The starting design is a 73-residue helical minibinder for which the modelling finds no settled position on its target, an RNA-binding S4 domain-containing protein from Pseudomonadota. All structures and effects on binding described here come from prediction, and none from laboratory measurement.

Target sequence: MRALSSSAWFAIGVAPLDVLERQRLDKWLWHARVVRARAQAAALVEAGYVRVNGLRQTSPGHPLRIADVLTIRLDGGIRILKITGFAERRGGSTVARALYDDLSDVSGGTGA

Starting binder sequence: DIQEIIDFVLELAEENGPEFAERAYDFLENIEDEISYLVDILGGDEEFRRIAIRVEEAIADIQDALFDWQSAQ

Co-folded model of the target and the binder:
């Protein structure tokens, strides 16, 4: 009997480039663990709390690209995340952290 | 109570092994996709959205528990 589901999904969350070239804004926010519920991501976007590359985006289905920069207003403060990847499935914290560079700690400044 | 559900699902994973955990995780991901589709269609209804958020949070908690369980195997 051939196994239809393999343990590979735990090891690799990356689909072929042509499938993961883009991902919906709401799905990405959920995969990146910015929100705990995808419907909460949709609400956040629709309320105008998310900017993509400086422009307010109110469509939860807006397709993101690698290197897009998100500015996200949350109750705990503002997060600035640069997209570095897309996952086929929502993974654990380590996988989620691999989907972005967090620019919040360095926004506005590399000291010289 | 979400913790009772998590405990039950983890008990099933202990009894049935890692392949059960993978299938349960995949099943929950598919349910999340269906919920997201319904939110797209019905998202103007605040009560429905509130319910969807609670269900999706439960799904995420169960998936996290399954992932943590399998990582410890």
């Amino acid at each position: 009997m051939r196994a239809l589901s393999s343990s590979a999904w735990f090891a690799i969350g990356v689909a072929p480039l042509d499938v993961l070239e883009r991902q919906r804004l709401d799905k990405w926010l959920w995969h990146a663990r910015v929100v705990r519920a995808r419907a909460q991501a949709a609400a956040l976007v629709e309320a105008g709390y998310v900017r993509v590359n400086g422009l307010r985006q109110t469509s939860p289905g807006h397709p993101l690209r690698i290197a897009d920069v998100l500015t996200i207003r949350l109750d705990g403060g503002i997060r600035i995340l640069k997209i570095t990847g897309f996952a086929e499935r929502r993974g654990g914290s380590t996988v989620a952290r691999a989907l972005y560079d967090d620019l919040s700690d360095v926004s506005g400044g590399t000291g010289a | 109570d979400i913790q009772e559900i998590i405990d039950f699902v983890l008990e099933l994973a202990e009894e049935n092994g890692p392949e059960f955990a993978e299938r349960a995780y995949d099943f929950l991901e598919n349910i999340e996709d269906e919920i997201s589709y319904l939110v797209d269609i019905l998202g103007g209804d605040e009560e429905f959205r509130r319910i969807a958020i609670r269900v999706e949070e439960a799904i995420a908690d169960i998936q996290d528990a399954l992932f943590d369980w399998q990582s410890a195997q």

Each trial makes one substitution in the current lead, the best design so far. Does E22D, in the binder's second helix, improve on the starting design? Yes, predicted binding improves, and the variant becomes the current lead. The binder now takes a definite position, with its Asp22 forming a salt bridge to target Arg89. Since the charge is unchanged, the shorter side chain may simply place it better.

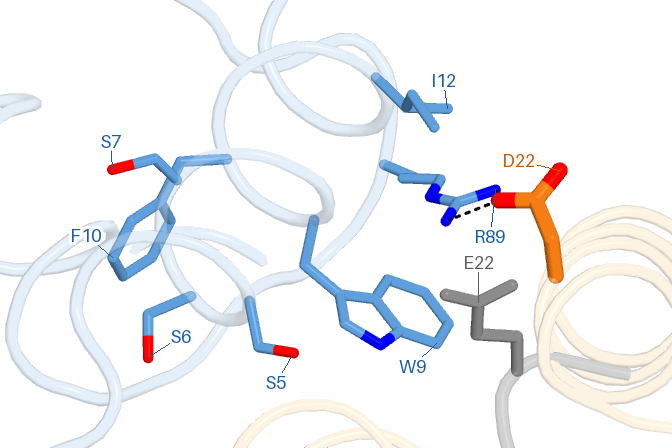
E22D with target Arg89, Trp9 and Phe10, showing the old side chain in gray, the new one in orange and target residues in blue. Throughout, dashed lines are the polar contacts of just the one model drawn; the text counts only contacts that most of the models share.

Could I53M cost the binder some of its grip? Yes, the predicted grip loosens, so Ile53 stays. From the binder's third helix, isoleucine rests against target Ala37, Ala39 and Gln40, whereas the methionine variant cannot be placed reliably. A compact, branched side chain may suit this patch better than a long, flexible one.

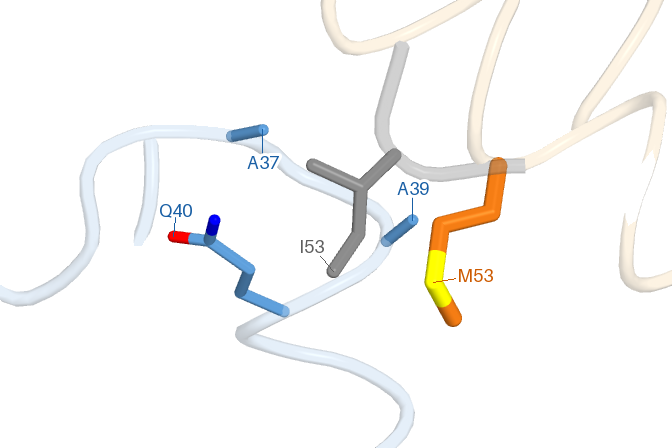
I53M with target Ala37, Ala39 and Gln40.

Is the E29Q variant a poorer binder than the current lead? Yes, it is predicted to be poorer and is dropped. Binder Glu29, in the second helix, lies against target Trp30 and Arg89 and hydrogen bonds to His31 and the backbone of Arg90. With glutamine, the docking becomes uncertain. The two side chains are similar in shape, which suggests that negative charge matters in these basic surroundings.

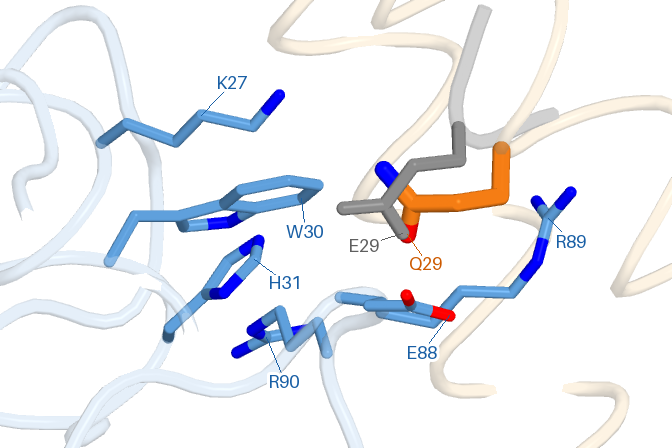
E29Q among target Trp30, His31, Arg89 and Arg90.

Where does the E56Q variant stand relative to the current lead? It falls behind in predicted binding, and Glu56 is kept. This third-helix glutamate sits against target Ala37, Arg38 and Ala39, hydrogen bonding to the backbone of the last two. The variant has no dependable placement, perhaps because a neutral amide accepts hydrogen bonds from backbone NH groups less strongly than a carboxylate does.

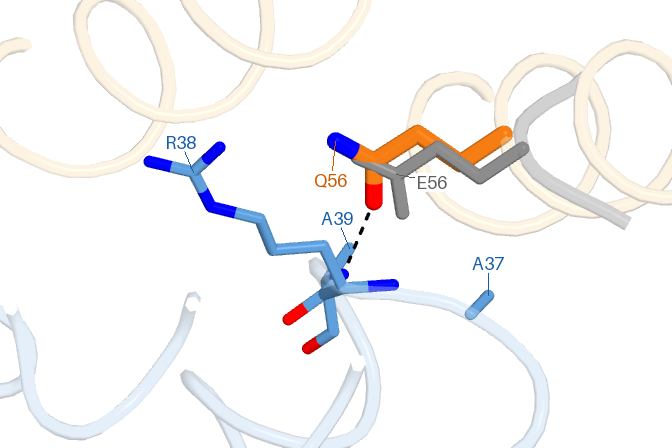
E56Q beside target Ala37, Arg38 and Ala39.

How does D22I affect the binder? It probably underperforms the current lead, so Asp22 remains. Isoleucine cannot reproduce the salt bridge to target Arg89, and no clear complex emerges. Together with the starting glutamate, this points to a preference for a side chain that is both short and acidic.

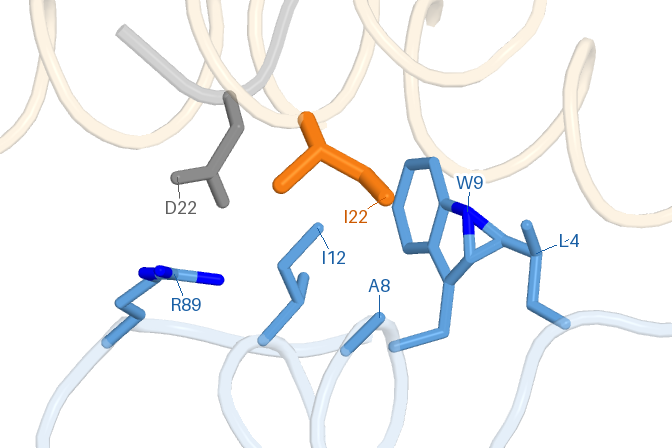
D22I with target Arg89, Trp9 and Ile12.

How does Y25M, in the second helix, change binding? It boosts predicted binding greatly and is carried forward. Binder Tyr25 lies against target Arg89 and Arg90 and hydrogen bonds to the Arg90 backbone. Met25 keeps only the Arg89 contact, but binder Glu29 gains a salt bridge to target Lys27. Removing the bulky ring may let the helix settle more favorably, a benefit that the substituted residue's own contacts would not reveal.

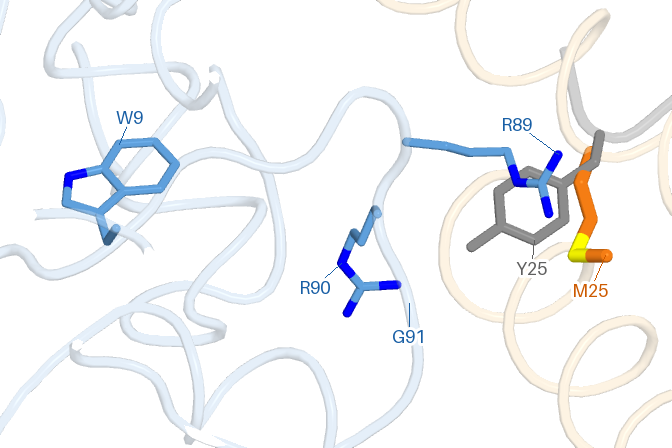
Y25M with target Arg89, Arg90 and Gly91.

Does E57D improve binding to the target? No, it makes predicted binding much worse and is discarded. Binder Glu57, in the third helix, lies along target Arg36 and forms a salt bridge with it, while aspartate only grazes Arg36 and Ala37. The bridge from binder Asp64 to target Arg90 also disappears, so losing one methylene of reach seems to disturb more than the local pairing.

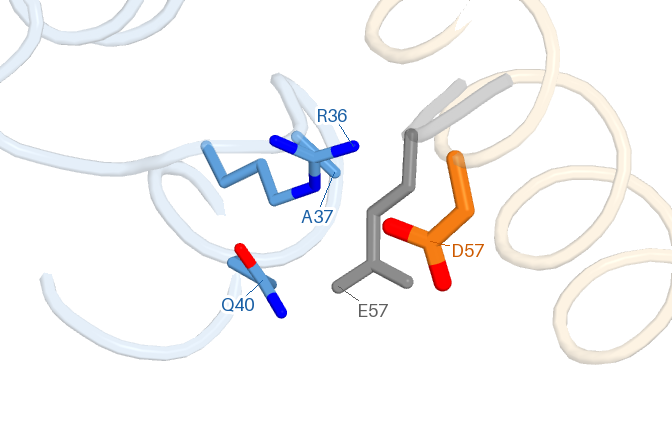
E57D near target Arg36, Ala37 and Gln40.

Could D40E weaken the binder's hold? No, the modelled hold stays about as before, and the current lead keeps Asp40. Either acid at this second-helix position forms a salt bridge with target Arg24. Glutamate also avoids a close approach to the like charge of target Asp26, but that brings no evident benefit.

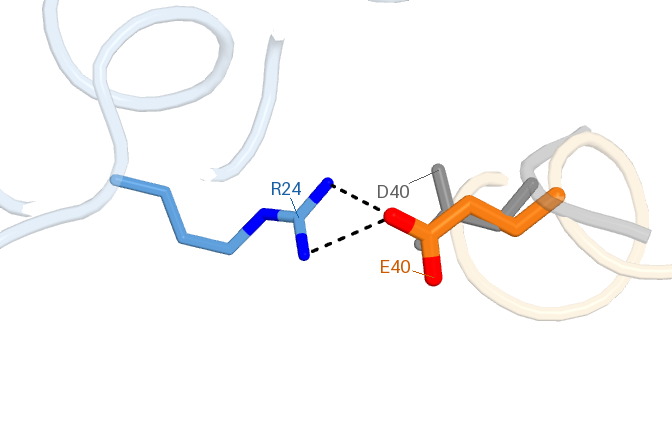
D40E beside target Arg24.

Is the S36N variant a poorer binder than the current lead? Yes, it is computed to be poorer, so Ser36 stays. This second-helix serine touches target Arg38 and hydrogen bonds to it, whereas asparagine only touches it. New contacts appear elsewhere: binder Glu29 meets target His31, binder Gln63 meets target Trp30, and binder Glu32 hydrogen bonds to the target's Arg38 backbone. They apparently fail to offset the lost bond or the added bulk.

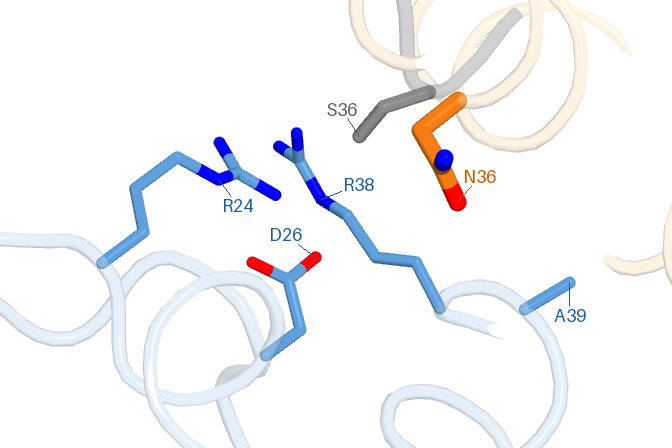
S36N with target Arg24, Asp26, Arg38 and Ala39.

Where does E29W leave the binder relative to the current lead? It lands far behind in predicted binding and is set aside. Binder Glu29 holds a salt bridge to target Lys27 alongside its hydrogen bonds to His31 and the Arg90 backbone. Tryptophan yields no trustworthy docking, plausibly because a large, neutral ring cannot replace that polar network.

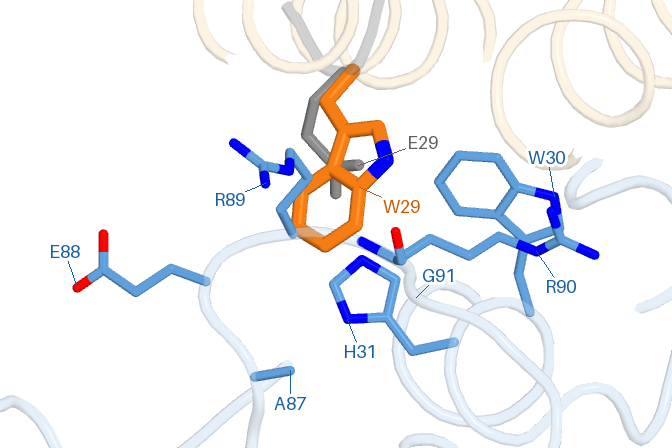
E29W laid onto the earlier design's pose, with target Trp30, His31, Arg89 and Arg90.

How does the binder fare with F67I, in its third helix? It probably outperforms the current lead, and takes its place. Binder Phe67 touches target Gly91, Gly92 and Val95. Isoleucine keeps just the glycines, while binder Gln63 gains packing and a hydrogen bond with target Arg90. The smaller side chain may allow this part of the helix to fit the target loop more closely.

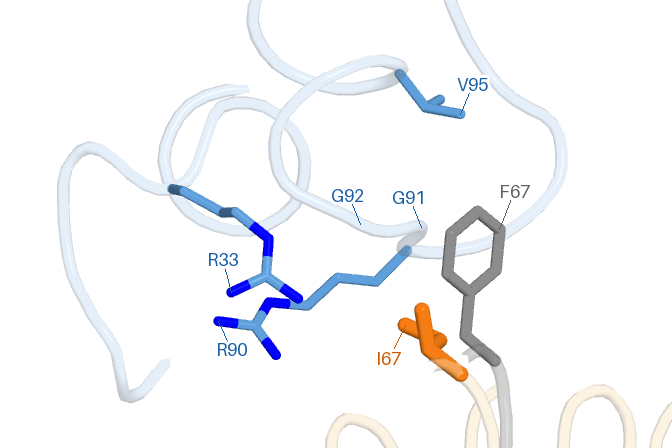
F67I with target Arg90, Gly91, Gly92 and Val95.

What does E29D do to binding? It erodes predicted binding, and Glu29 is retained. The binder's aspartate still touches target Trp30 and Arg89 and still hydrogen bonds to His31 and the Arg90 backbone, but the salt bridge to Lys27 is gone. The position therefore seems to need glutamate's length as well as its charge.

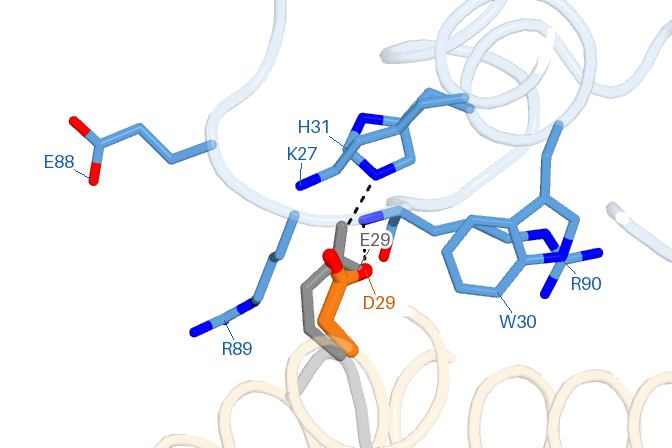
E29D among target Lys27, Trp30, His31, Arg89 and Arg90.

Does D40E improve binding now that the binder carries Ile67? No, the prediction is again roughly neutral, and Asp40 stays. Both acids pair with target Arg24, and this time both sit near the like charge of target Asp26. Side-chain length appears to matter little here.

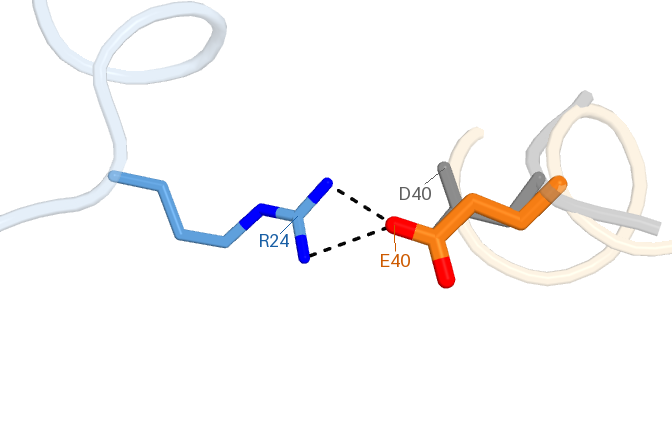
D40E shown with target Arg24.

Could E32L loosen the binder's grip? Yes, the predicted grip loosens sharply, and the substitution is dropped. Binder Glu32, in the second helix, rests against target Trp30 and Arg38, but with leucine the binder finds no convincing position. The contacts do not establish why, although leucine's forked end might fit poorly against these large side chains.

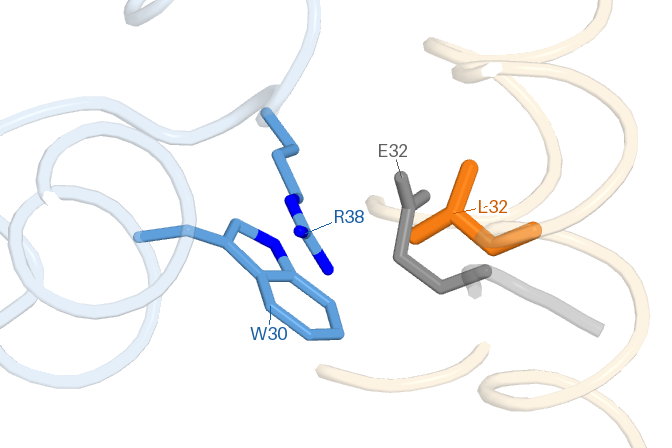
E32L laid onto the earlier design's pose, with target Trp30 and Arg38.

Is the D26N variant a poorer binder than the current lead? No, it is predicted to be about equivalent, and the current lead stands. Binder Asp26, in the second helix, forms a salt bridge with target Arg89, which asparagine replaces with a hydrogen bond. A neutral partner may suffice because binder Asp22 already offers that arginine a negative charge.

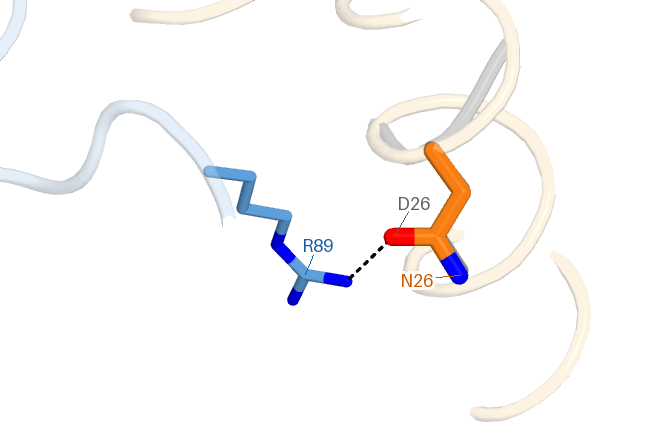
D26N beside target Arg89.

Where does D22I stand when tried in a binder that now has Met25 and Ile67? It is far behind the current lead in predicted binding, so Asp22 stays. The aspartate engages target Arg89 through both a salt bridge and a backbone hydrogen bond, and isoleucine again leaves the docking unresolved. Gains elsewhere do not seem to make this acid dispensable.

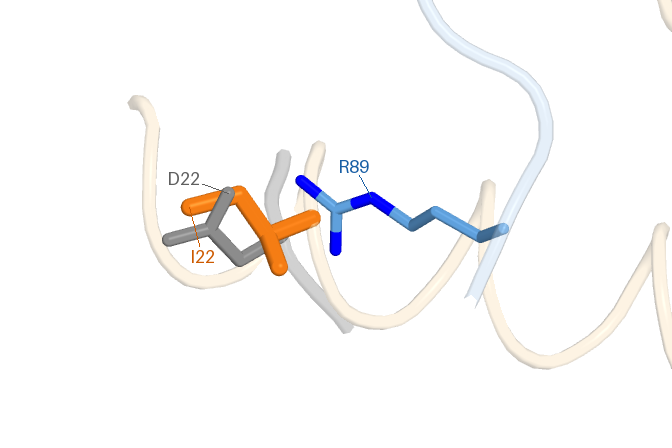
D22I laid onto the earlier design's pose, with target Arg89.

How does the E32V variant compare with the current lead? It is expected to bind better, and becomes the current lead. Binder Val32 touches target Trp30 and Arg38 just as glutamate does, so the contacts alone do not explain the gain. Since valine and leucine both remove the charge, shape probably separates them, with the shorter valine fitting where leucine does not.

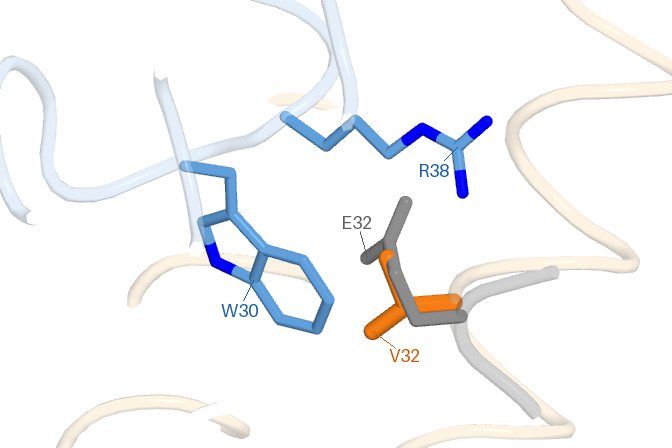
E32V with target Trp30 and Arg38.

How does E29Y change binding? It erodes predicted binding severely and is not kept. The binder's tyrosine still touches target Trp30, His31 and Arg89 and hydrogen bonds to His31, but its backbone partner shifts from target Arg90 to Glu88, and the Lys27 salt bridge is lost. Binder Met25 also parts from target Arg89, and binder Gln63 from target Arg90. The ring appears both to remove a useful charge and to unsettle the fit along this loop.

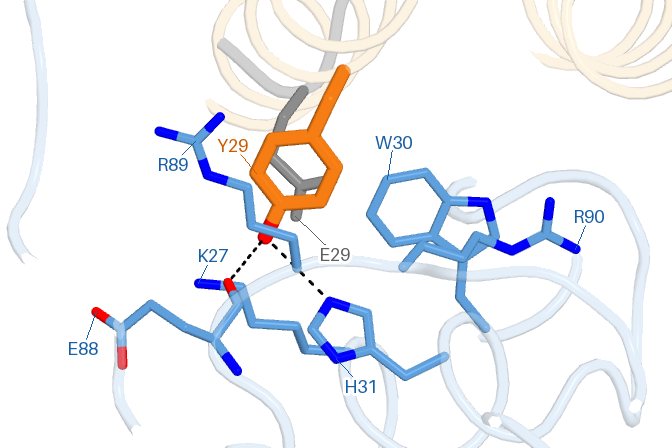
E29Y among target Lys27, Trp30, His31, Glu88, Arg89 and Arg90.

The best design overall combines E22D, Y25M, E32V and F67I. It is predicted to bind far better than the starting design, and its interface is modelled with confidence.

Final binder sequence: DIQEIIDFVLELAEENGPEFADRAMDFLENIVDEISYLVDILGGDEEFRRIAIRVEEAIADIQDALIDWQSAQ

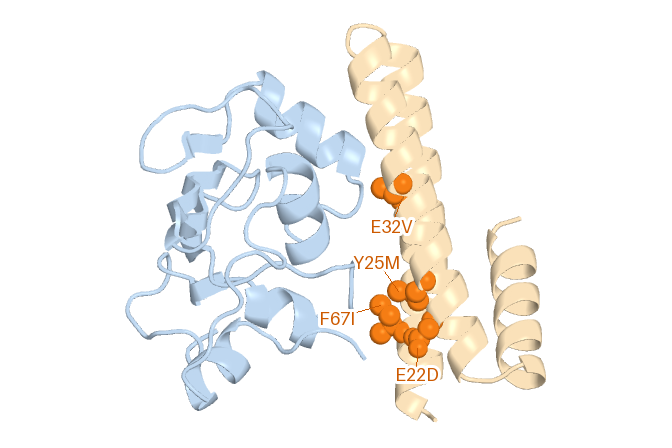
The whole final complex, with the target pale blue, the binder pale orange and the side chains that differ from the start as orange spheres.

The predictions favor a binder that presents two acidic helices to this arginine-rich surface, with side-chain lengths matched to their partners. On the second helix, they favor Asp22 for target Arg89, Glu29 for target Lys27, His31 and the Arg90 backbone, and a small hydrogen-bonding Ser36 for target Arg38. On the third, they favor Glu56 for the backbone of target Arg38 and Ala39, and Glu57 for target Arg36. Further salt bridges, untested by substitution, join binder Asp33 to target Lys27 and Arg38, binder Asp61 to target Arg36, binder Asp64 to target Arg33 and Arg90, and binder Arg49 to target Glu46.

For packing, the predictions prefer nonpolar binder side chains of modest size: methionine over tyrosine at 25, valine over glutamate or leucine at 32, isoleucine over methionine at 53, and isoleucine over phenylalanine at 67. They tolerate asparagine at binder position 26 and either acid at 40. They argue against glutamate or isoleucine at 22, neutralizing 29 or 56, shortening 29 or 57, asparagine at 36, and especially an aromatic ring at 29.